# Reshaping a nanobody against an IclR family regulator

A leucine on the target's C-terminal helix sits in the middle of this binding site, ringed by nanobody side chains and flanked on its own helix by an asparagine and a glutamate. The target is an IclR family transcriptional regulator from Halobacteria. All structures and binding effects described here are computed, and none is measured.

Target sequence: MANRAKNPVKTTTTTFTIVEALKELDSCGVTELANHLQLPKSTVHNYLSTLEQEEYVKKEGNTYSVGIRFLELGAYARDCMQIYDIAKTEVDRLADETRELANLMIEEHGHGVYIHQAKGEQAVQVDSYVGTRVDLHATALGKSILAHLPEDRIDTIVDNHGLPQCTERTVSTREELENELELVRKRGYATDDEERLKGLRCVAAPIQTSDGRVLGAVSASGPVNRMQEEYFENELPNRVLETVNVIELNVTYS

Starting nanobody: EVQLVESGGGLVQPGGSLTLSCAASGFTISTYHMAWYRQAPGKKRELVAFIRPDGSPGYMDSVKGRFTISRDNAKNSVYLQMNSLRAEDTAVYYCAAYDSTERKMSWGQGTLVTVSS

The predicted pose of the binder on its target:
């Protein structure tokens, strides 16, 4: 089962439930939030006013929204990762050279987390952004990471999060996942053939240390009509692998 | 058996130029990422420039526009042209070959570059 607090603190849980709902609703007033969460209006107002006092929520007129102060915490957490500083320049280069969308992902708590995104000149618009959390099995980035995690860690992640289908092509069984991860280990990169989003293809490769630990993954993504045949099967994988090799050069001695 | 031998280091005034050479033996560099690293006293070794097997180069921001890495696979050698040298470029410079399959570096002995008036 998932990691659970032995003695969970309800006010802490409710605080984050309210903040997440503000993000989901893209700001709202007390009444709308209370109805959405099935909580009393007075309870929601007390949480919102406390969050405003602590400067994590802002109020404009009668609406509340997620405050920018969360960015300081997020930026601090990201900037503590050596991999971010080393890899971001190479991800930018990959986006420029391919003219497509390039991403850097790490794993935390069994989720893939985008920590850098670079948009080439013709990059598709996607709904993911820095900080977005996704299921590992449904993306080329996530499969690159999973393939190089310890087997018991992979088991725990699948037990905790399952293998939900994003499209009809998403890996949805443990056997399918194991076969896919074996292929990733053998060839050194993963693909996402419309497995997360219909019409989108991705190639990703893991960033590994000399002792075989996976630190994250890099990808390039684009629409199916630009991700065809030799480009998708050879050229793009080679570019992504070369990007990762440069990052690994830096990680070893930076 | 694998050896990388650097040469060309020395004392140079600020604004001056040097060319470093790295001759490889015991292996063929043609399929390797080759790199130059440097280490100043009291600092960790840092990547300066690298060159892919296909000859395309990359540089750290601090040397971009001033340094040029090149490879000559026929001579099994790698070069670093250093122009517009600054005091902060003072370091021991190491040639390196990266084996991405084993994730292992092979190192030269280093060559000292001193930039001083």
């Amino acid at each position: 089962m998932a990691n659970r607090a032995k003695n969970p603190v309800k006010t802490t849980t409710t605080t984050f439930t309210i903040v997440e709902a503000l993000k989901e609703l893209d700001s709202c007033g007390v009444t709308e939030l209370a109805n959405h969460l099935q909580l009393p209006k007075s309870t929601v107002h007390n949480y919102l006013s406390t969050l405003e006092q602590e400067e994590y929520v802002k109020k404009e007129g009668n609406t509340y929204s997620v405050g920018i102060r969360f960015l300081e915490l997020g930026a601090y957490a990201r900037d503590c990762m050596q991999i971010y500083d080393i890899a971001k320049t190479e991800v930018d280069r990959l986006a420029d050279e391919t003219r497509e969308l390039a991403n850097l992902m790490i794993e935390e708590h069994g989720h893939g987390v985008y920590i850098h995104q670079a948009k080439g000149e013709q990059a598709v618009q996607v709904d993911s952004y820095v900080g977005t959390r996704v299921d590992l099995h449904a993306t080329a980035l996530g499969k690159s990471i999973l393939a190089h995690l310890p087997e018991d860690r992979i088991d725990t992640i699948v037990d905790n999060h399952g293998l939900p289908q994003c499209t009809e092509r998403t890996v949805s069984t443990r056997e399918e996942l194991e076969n896919e991860l074996e292929l990733v280990r053998k060839r050194g990169y993963a693909t996402d053939d419309e497995e997360r989003l219909k019409g989108l293809r991705c190639v990703a490769a893991p960033i590994q240390t000399s002792d075989g630990r996976v630190l994250g993954a890099v990808s390039a993504s684009g629409p199916v009509n630009r991700m065809q045949e030799e480009y998708f099967e050879n050229e793009l994988p080679n570019r992504v692998l070369e990007t990762v090799n440069v990052i690994e050069l830096n990680v070893t001695y930076s | 058996e694998v050896q990388l031998v650097e040469s060309g280091g020395g004392l140079v005034q600020p604004g001056g130029s040097l060319t470093l050479s790295c001759a490889a033996s015991g292996f063929t560099i043609s399929t390797y990422h080759m790199a130059w690293y440097r280490q100043a006293p009291g600092k960790k070794r840092e990547l300066v420039a690298f060159i892919r097997p296909d000859g395309s180069p990359g540089y750290m921001d601090s040397v971009k526009g001033r340094f040029t890495i090149s490879r000559d696979n026929a001579k099994n050698s790698v070069y670093l042209q250093m122009n517009s040298l600054r005091a902060e470029d003072t370091a021991v410079y190491y040639c390196a070959a990266y084996d991405s399959t084993e994730r292992k570096m092979s190192w030269g002995q280093g060559t000292l570059v001193t930039v001083s008036s």

Numbering runs sequentially along each chain and follows no antibody scheme. That central leucine is target Leu249, initially covered by the binder's His33, Phe50, Tyr98 and Met105. Around it, binder Arg52 pairs with target Glu90 and binder Arg103 with target Glu248, while framework residues Tyr37 and Trp107 rest against target Tyr253.

## Tyr98→Trp

Against the target, the Tyr98→Trp variant is predicted to perform worse than the starting design. In CDR3, Tyr98 hydrogen-bonds to target Glu248 and lies against Leu249. The larger indole may fit poorly here, but the variant yields no reliable pose in which to check that.

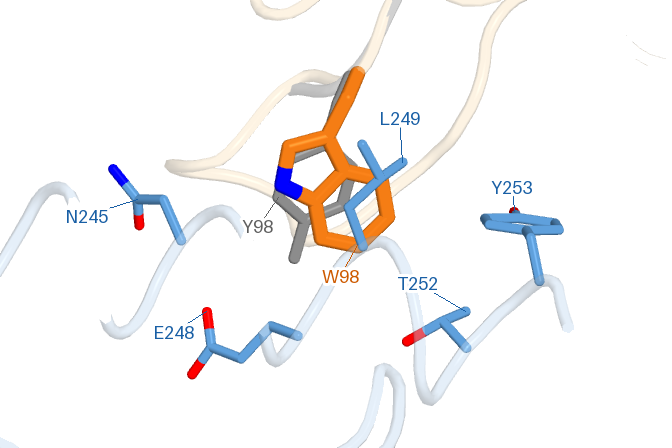
Tyr98→Trp, with the old side chain gray, the new one orange, and target residues including Glu248 and Leu249 blue. Dashes in these pictures mark polar contacts in a single prediction; the description keeps to bonds found in a majority of the models.

## Arg103→Glu

According to the prediction, Arg103→Glu makes the binder worse at holding the target. Arg103, also in CDR3, forms a salt bridge with target Glu248 and a hydrogen bond with Gln208. Setting an acid opposite an acid is a plausible cause, although the variant's placement is uncertain.

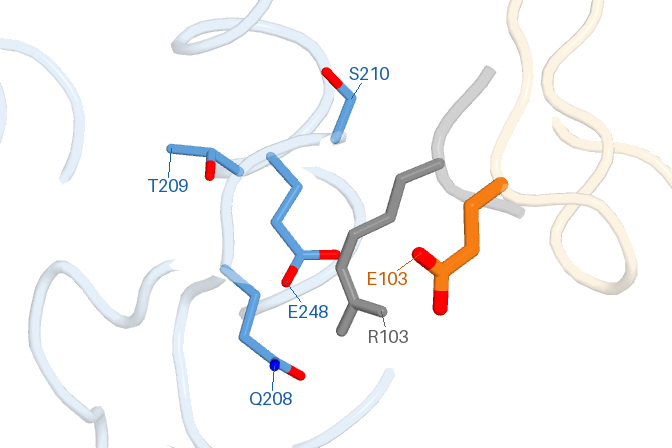
Arg103→Glu laid onto the earlier design's pose, near target Gln208 and Glu248.

## Ser100→Asp

The Ser100→Asp variant's modelled grip on the target is no tighter or looser than before. Ser100 in CDR3 only grazes target Asn245, whereas aspartate leans on it and forms a hydrogen bond. Binder Ser56 also gains a bond to target Arg93. The cost of stripping water from a carboxylate may cancel these gains, and serine stays.

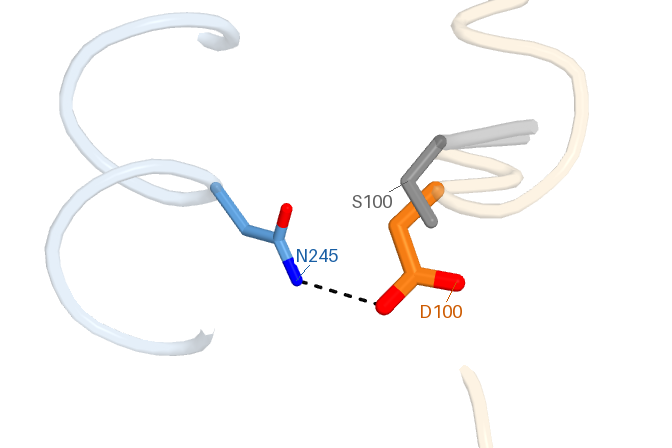
Ser100→Asp beside target Asn245.

## Arg103→Ser

Within the binder, the Arg103→Ser change decreases predicted affinity for the target. No dependable pose emerges, but serine is presumably too short to replace arginine's contacts with target Gln208 and Glu248. Since a neutral residue also does harm, repulsion is unlikely to be the whole story at this position.

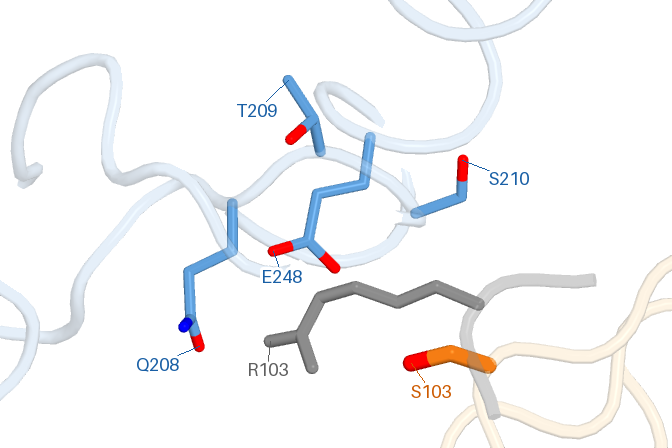
Arg103→Ser laid onto the earlier design's pose, near target Gln208 and Glu248.

## Arg52→Gln

The computed verdict on Arg52→Gln is essentially unchanged binding. Arg52 in CDR2 has mixed surroundings, bridging to target Glu90 while pressing against the positively charged Arg93. Glutamine gives up both and touches target Val246, so the losses and gains may roughly balance. Arginine is retained.

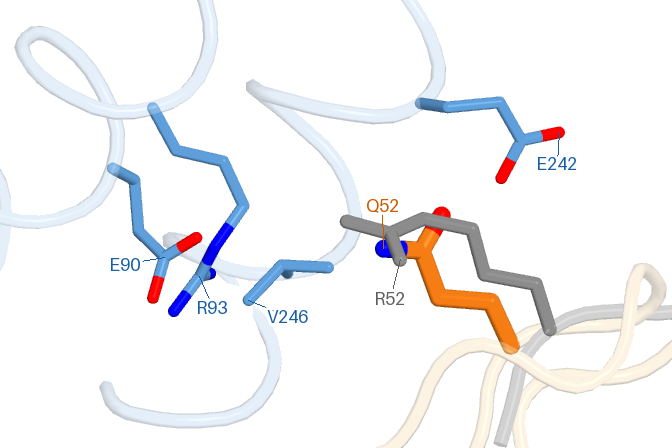
Arg52→Gln among target Glu90, Arg93, Glu242 and Val246.

## Met105→Leu

Met105→Leu, compared with the starting design, is predicted to enhance affinity. Methionine at this CDR3 position lies across target Leu249 and Tyr253, whereas leucine settles against Thr252, and binder Ser56 picks up a hydrogen bond to target Arg93. A less flexible side chain may be cheaper to immobilize, though the contacts alone do not explain the gain. This variant becomes the current lead.

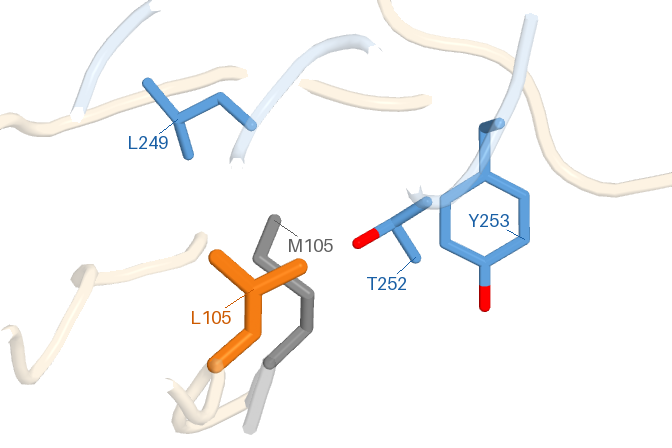
Met105→Leu near target Leu249, Thr252 and Tyr253.

## Tyr98→Arg

In the model, the Tyr98→Arg variant performs better than the current lead. Arginine preserves tyrosine's packing against target Asn245, Glu248 and Leu249, replaces the hydrogen bond to Glu248 with a salt bridge, and bonds to Asn245. A flexible stem with a charged tip seems to suit this partly greasy, partly acidic spot better than either ring.

The surroundings adjust too. Binder Tyr37 and Leu47 close onto target Leu249 as binder His33 leaves it, and binder Arg103 bonds to the backbone of target Pro206. In CDR2, Arg52 and Ser56 release target Val246 and Arg93, respectively. The change is carried forward.

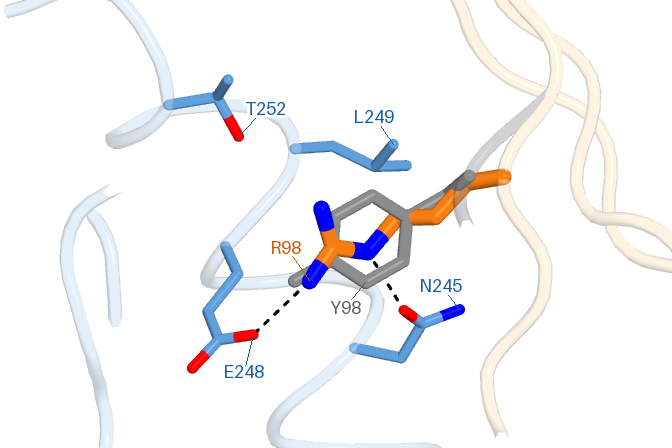
Tyr98→Arg near target Asn245, Glu248 and Leu249.

## His33→Leu

The prediction has His33→Leu making the binder better at holding the target. In the current lead, this CDR1 histidine hydrogen-bonds to target Glu242 and Asn245. Leucine trades those bonds for packing against Asn245, Val246 and Leu249, and binder Ala35 now reaches that target leucine as well. Covering the helix's nonpolar face appears to be worth more than the polar contacts, and Leu33 joins the current lead.

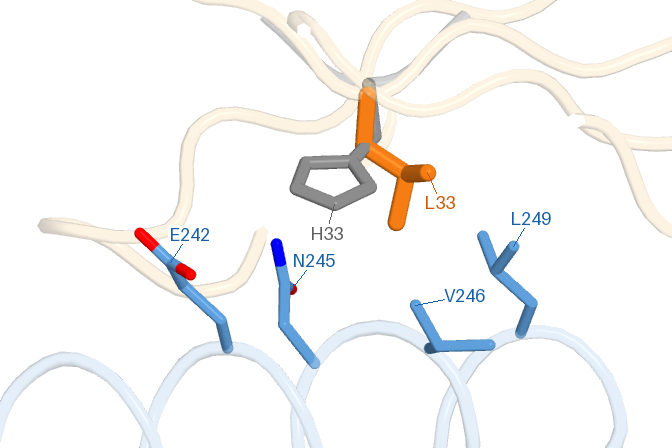
His33→Leu facing target Glu242, Asn245, Val246 and Leu249.

## Phe50→Ile

The Phe50→Ile variant's predicted grip is far looser than before. The CDR2 phenylalanine spans target Val246 and Leu249, but isoleucine reaches only Val246. Binder Ala35 and Leu47 also lose target Leu249, although binder Leu105 gains it, and binder Asp54 comes near the like-charged target Glu97. The broad ring probably holds this hydrophobic cluster together, and it stays.

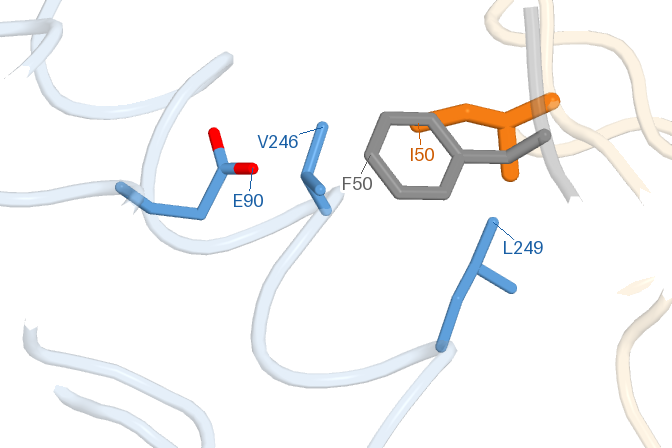
Phe50→Ile near target Glu90, Val246 and Leu249.

## Arg52→His

The Arg52→His change lowers the binder's computed affinity. Histidine hydrogen-bonds to target Arg93 but forfeits the salt bridge to Glu90. Glutamine loses that bridge without penalty, so the difference may lie in its contact with target Val246, or in the changes adopted since. The current lead keeps arginine.

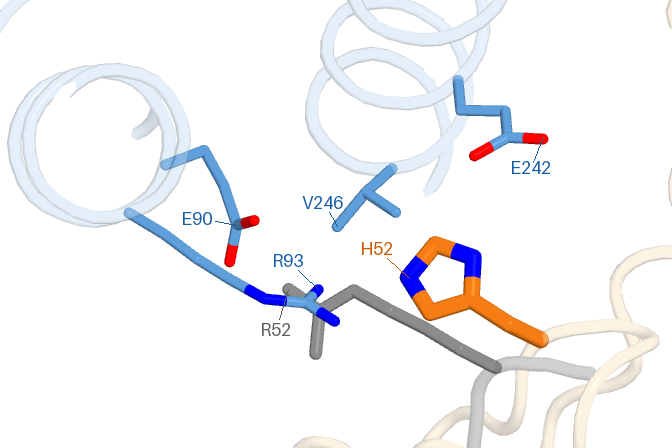
Arg52→His among target Glu90, Arg93, Glu242 and Val246.

## Ser56→Thr

For Ser56→Thr, the modelled verdict is about the same binding. Ser56 in CDR2 hydrogen-bonds to target Arg93 in the current lead, while threonine merely brushes it. That bond comes and goes between variants and likely contributes little. Serine remains.

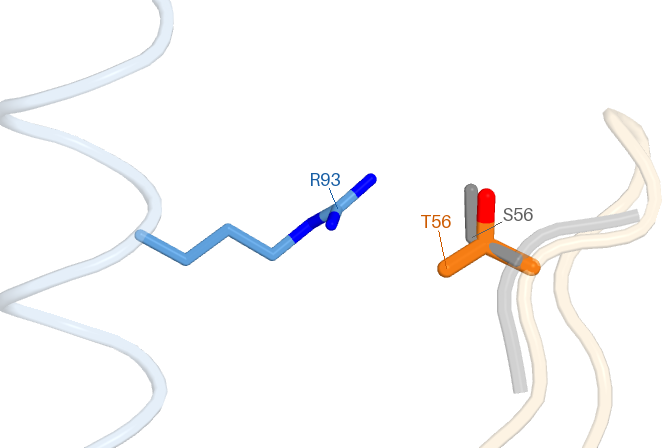
Ser56→Thr beside target Arg93.

## Ser100→Met

Relative to the current lead, Ser100→Met is expected to enhance affinity. Serine touches only target Asn245, whereas methionine extends over Glu242 as well, with a backbone hydrogen bond to Asn245. Binder Arg52 also gains a salt bridge to target Glu242. Unlike aspartate, methionine offers reach without bringing negative charge to an acidic surface, which may explain the difference. The change is kept.

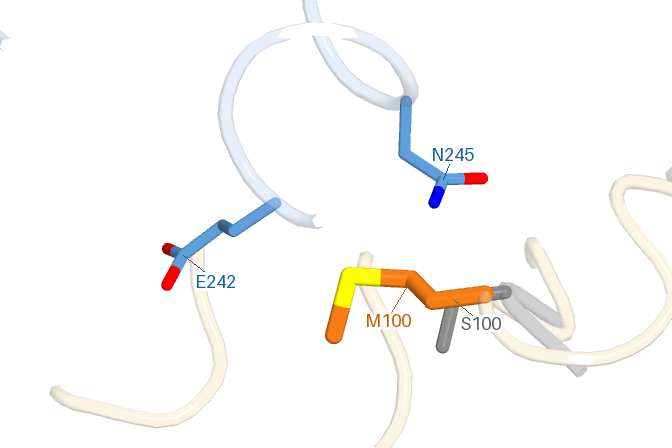
Ser100→Met near target Glu242 and Asn245.

## Leu33→Asn

The Leu33→Asn variant is predicted to perform far worse than the current lead. Asparagine is similar in size, but offers a hydrogen bond to target Asn245 in place of packing across Asn245, Val246 and Leu249. Binder Ala35 loses target Leu249, while binder Arg52 and Arg98 lose their bonds to target Glu242 and Asn245, respectively. A new salt bridge from binder Asp54 to target Arg93 does not compensate. Nonpolar character seems to matter here, and leucine stays.

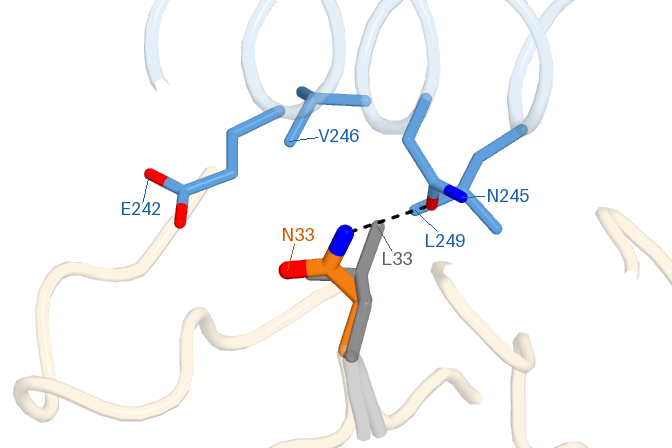
Leu33→Asn facing target Glu242, Asn245, Val246 and Leu249.

## Arg103→Leu

By the calculation, Arg103→Leu leaves the binder much worse at holding the target. Leucine rests on target Gln208 but cannot reproduce the salt bridge to Glu248 or the bond to the Pro206 backbone. Binder Arg52, Arg98 and Met100 also shed contacts. Taken with glutamate and serine, this suggests that the position needs both reach and positive charge. The change is dropped.

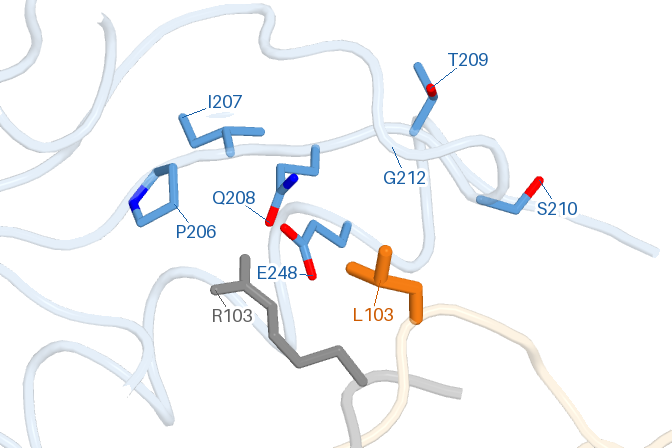
Arg103→Leu near target Pro206, Gln208 and Glu248.

## Arg52→Asp

The Arg52→Asp variant's computed grip is far looser than the current lead's. Arg52 by now bridges target Glu90 and Glu242, whereas aspartate makes no lasting contact. Binder Ala35 and Ser56 also let go of target Leu249 and Arg93, respectively. The glutamates probably repel an acid, a penalty that neutral glutamine avoids. Arginine stays.

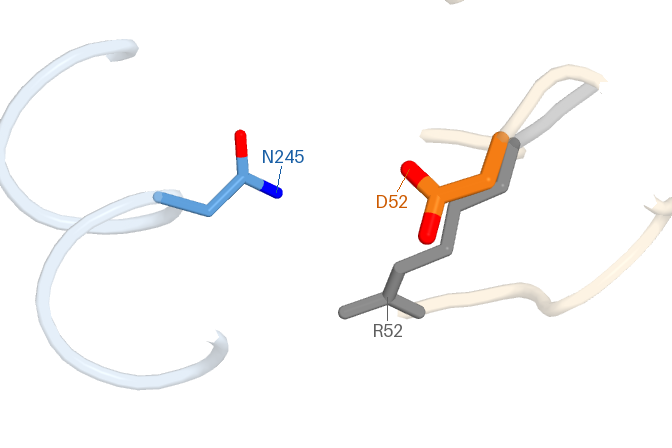
Arg52→Asp, with the old binder laid onto the new pose and target Asn245 drawn.

## His33→Leu/Tyr98→Arg/Ser100→Met/Met105→Leu

The best design overall carries these four changes. It is predicted to bind far better than the start, and its interface is modelled with confidence.

Final nanobody: EVQLVESGGGLVQPGGSLTLSCAASGFTISTYLMAWYRQAPGKKRELVAFIRPDGSPGYMDSVKGRFTISRDNAKNSVYLQMNSLRAEDTAVYYCAARDMTERKLSWGQGTLVTVSS

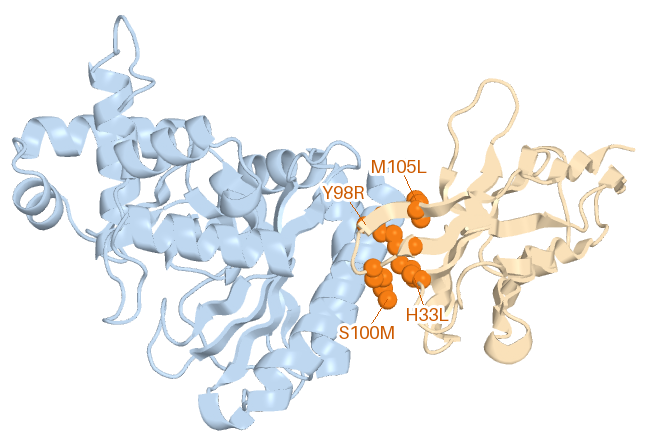
The whole final complex, with the target pale blue, the binder pale orange and side chains that differ from the start as orange spheres.

## What this target wants

The predictions favor a nonpolar cover over target Val246 and Leu249, built from binder Leu33 and the aromatic Phe50 and supported by Ala35, Tyr37 and Leu47. Beside it they favor long, positive side chains: binder Arg98 and Arg103 both pair with target Glu248 while bonding to Asn245 and the Pro206 backbone, respectively.

At the rim, binder Met100 suits target Glu242 and Asn245. Leucine is preferred over methionine at binder position 105, though it is not among the final design's main contacts. Binder Arg52 complements target Glu90 and Glu242, with glutamine doing as well in the starting design, and position 56 accepts serine or threonine.

The same predictions argue against a polar residue at binder position 33, trading the ring at 50 for isoleucine, histidine or especially aspartate at 52, tryptophan at 98, and giving up the arginine at 103.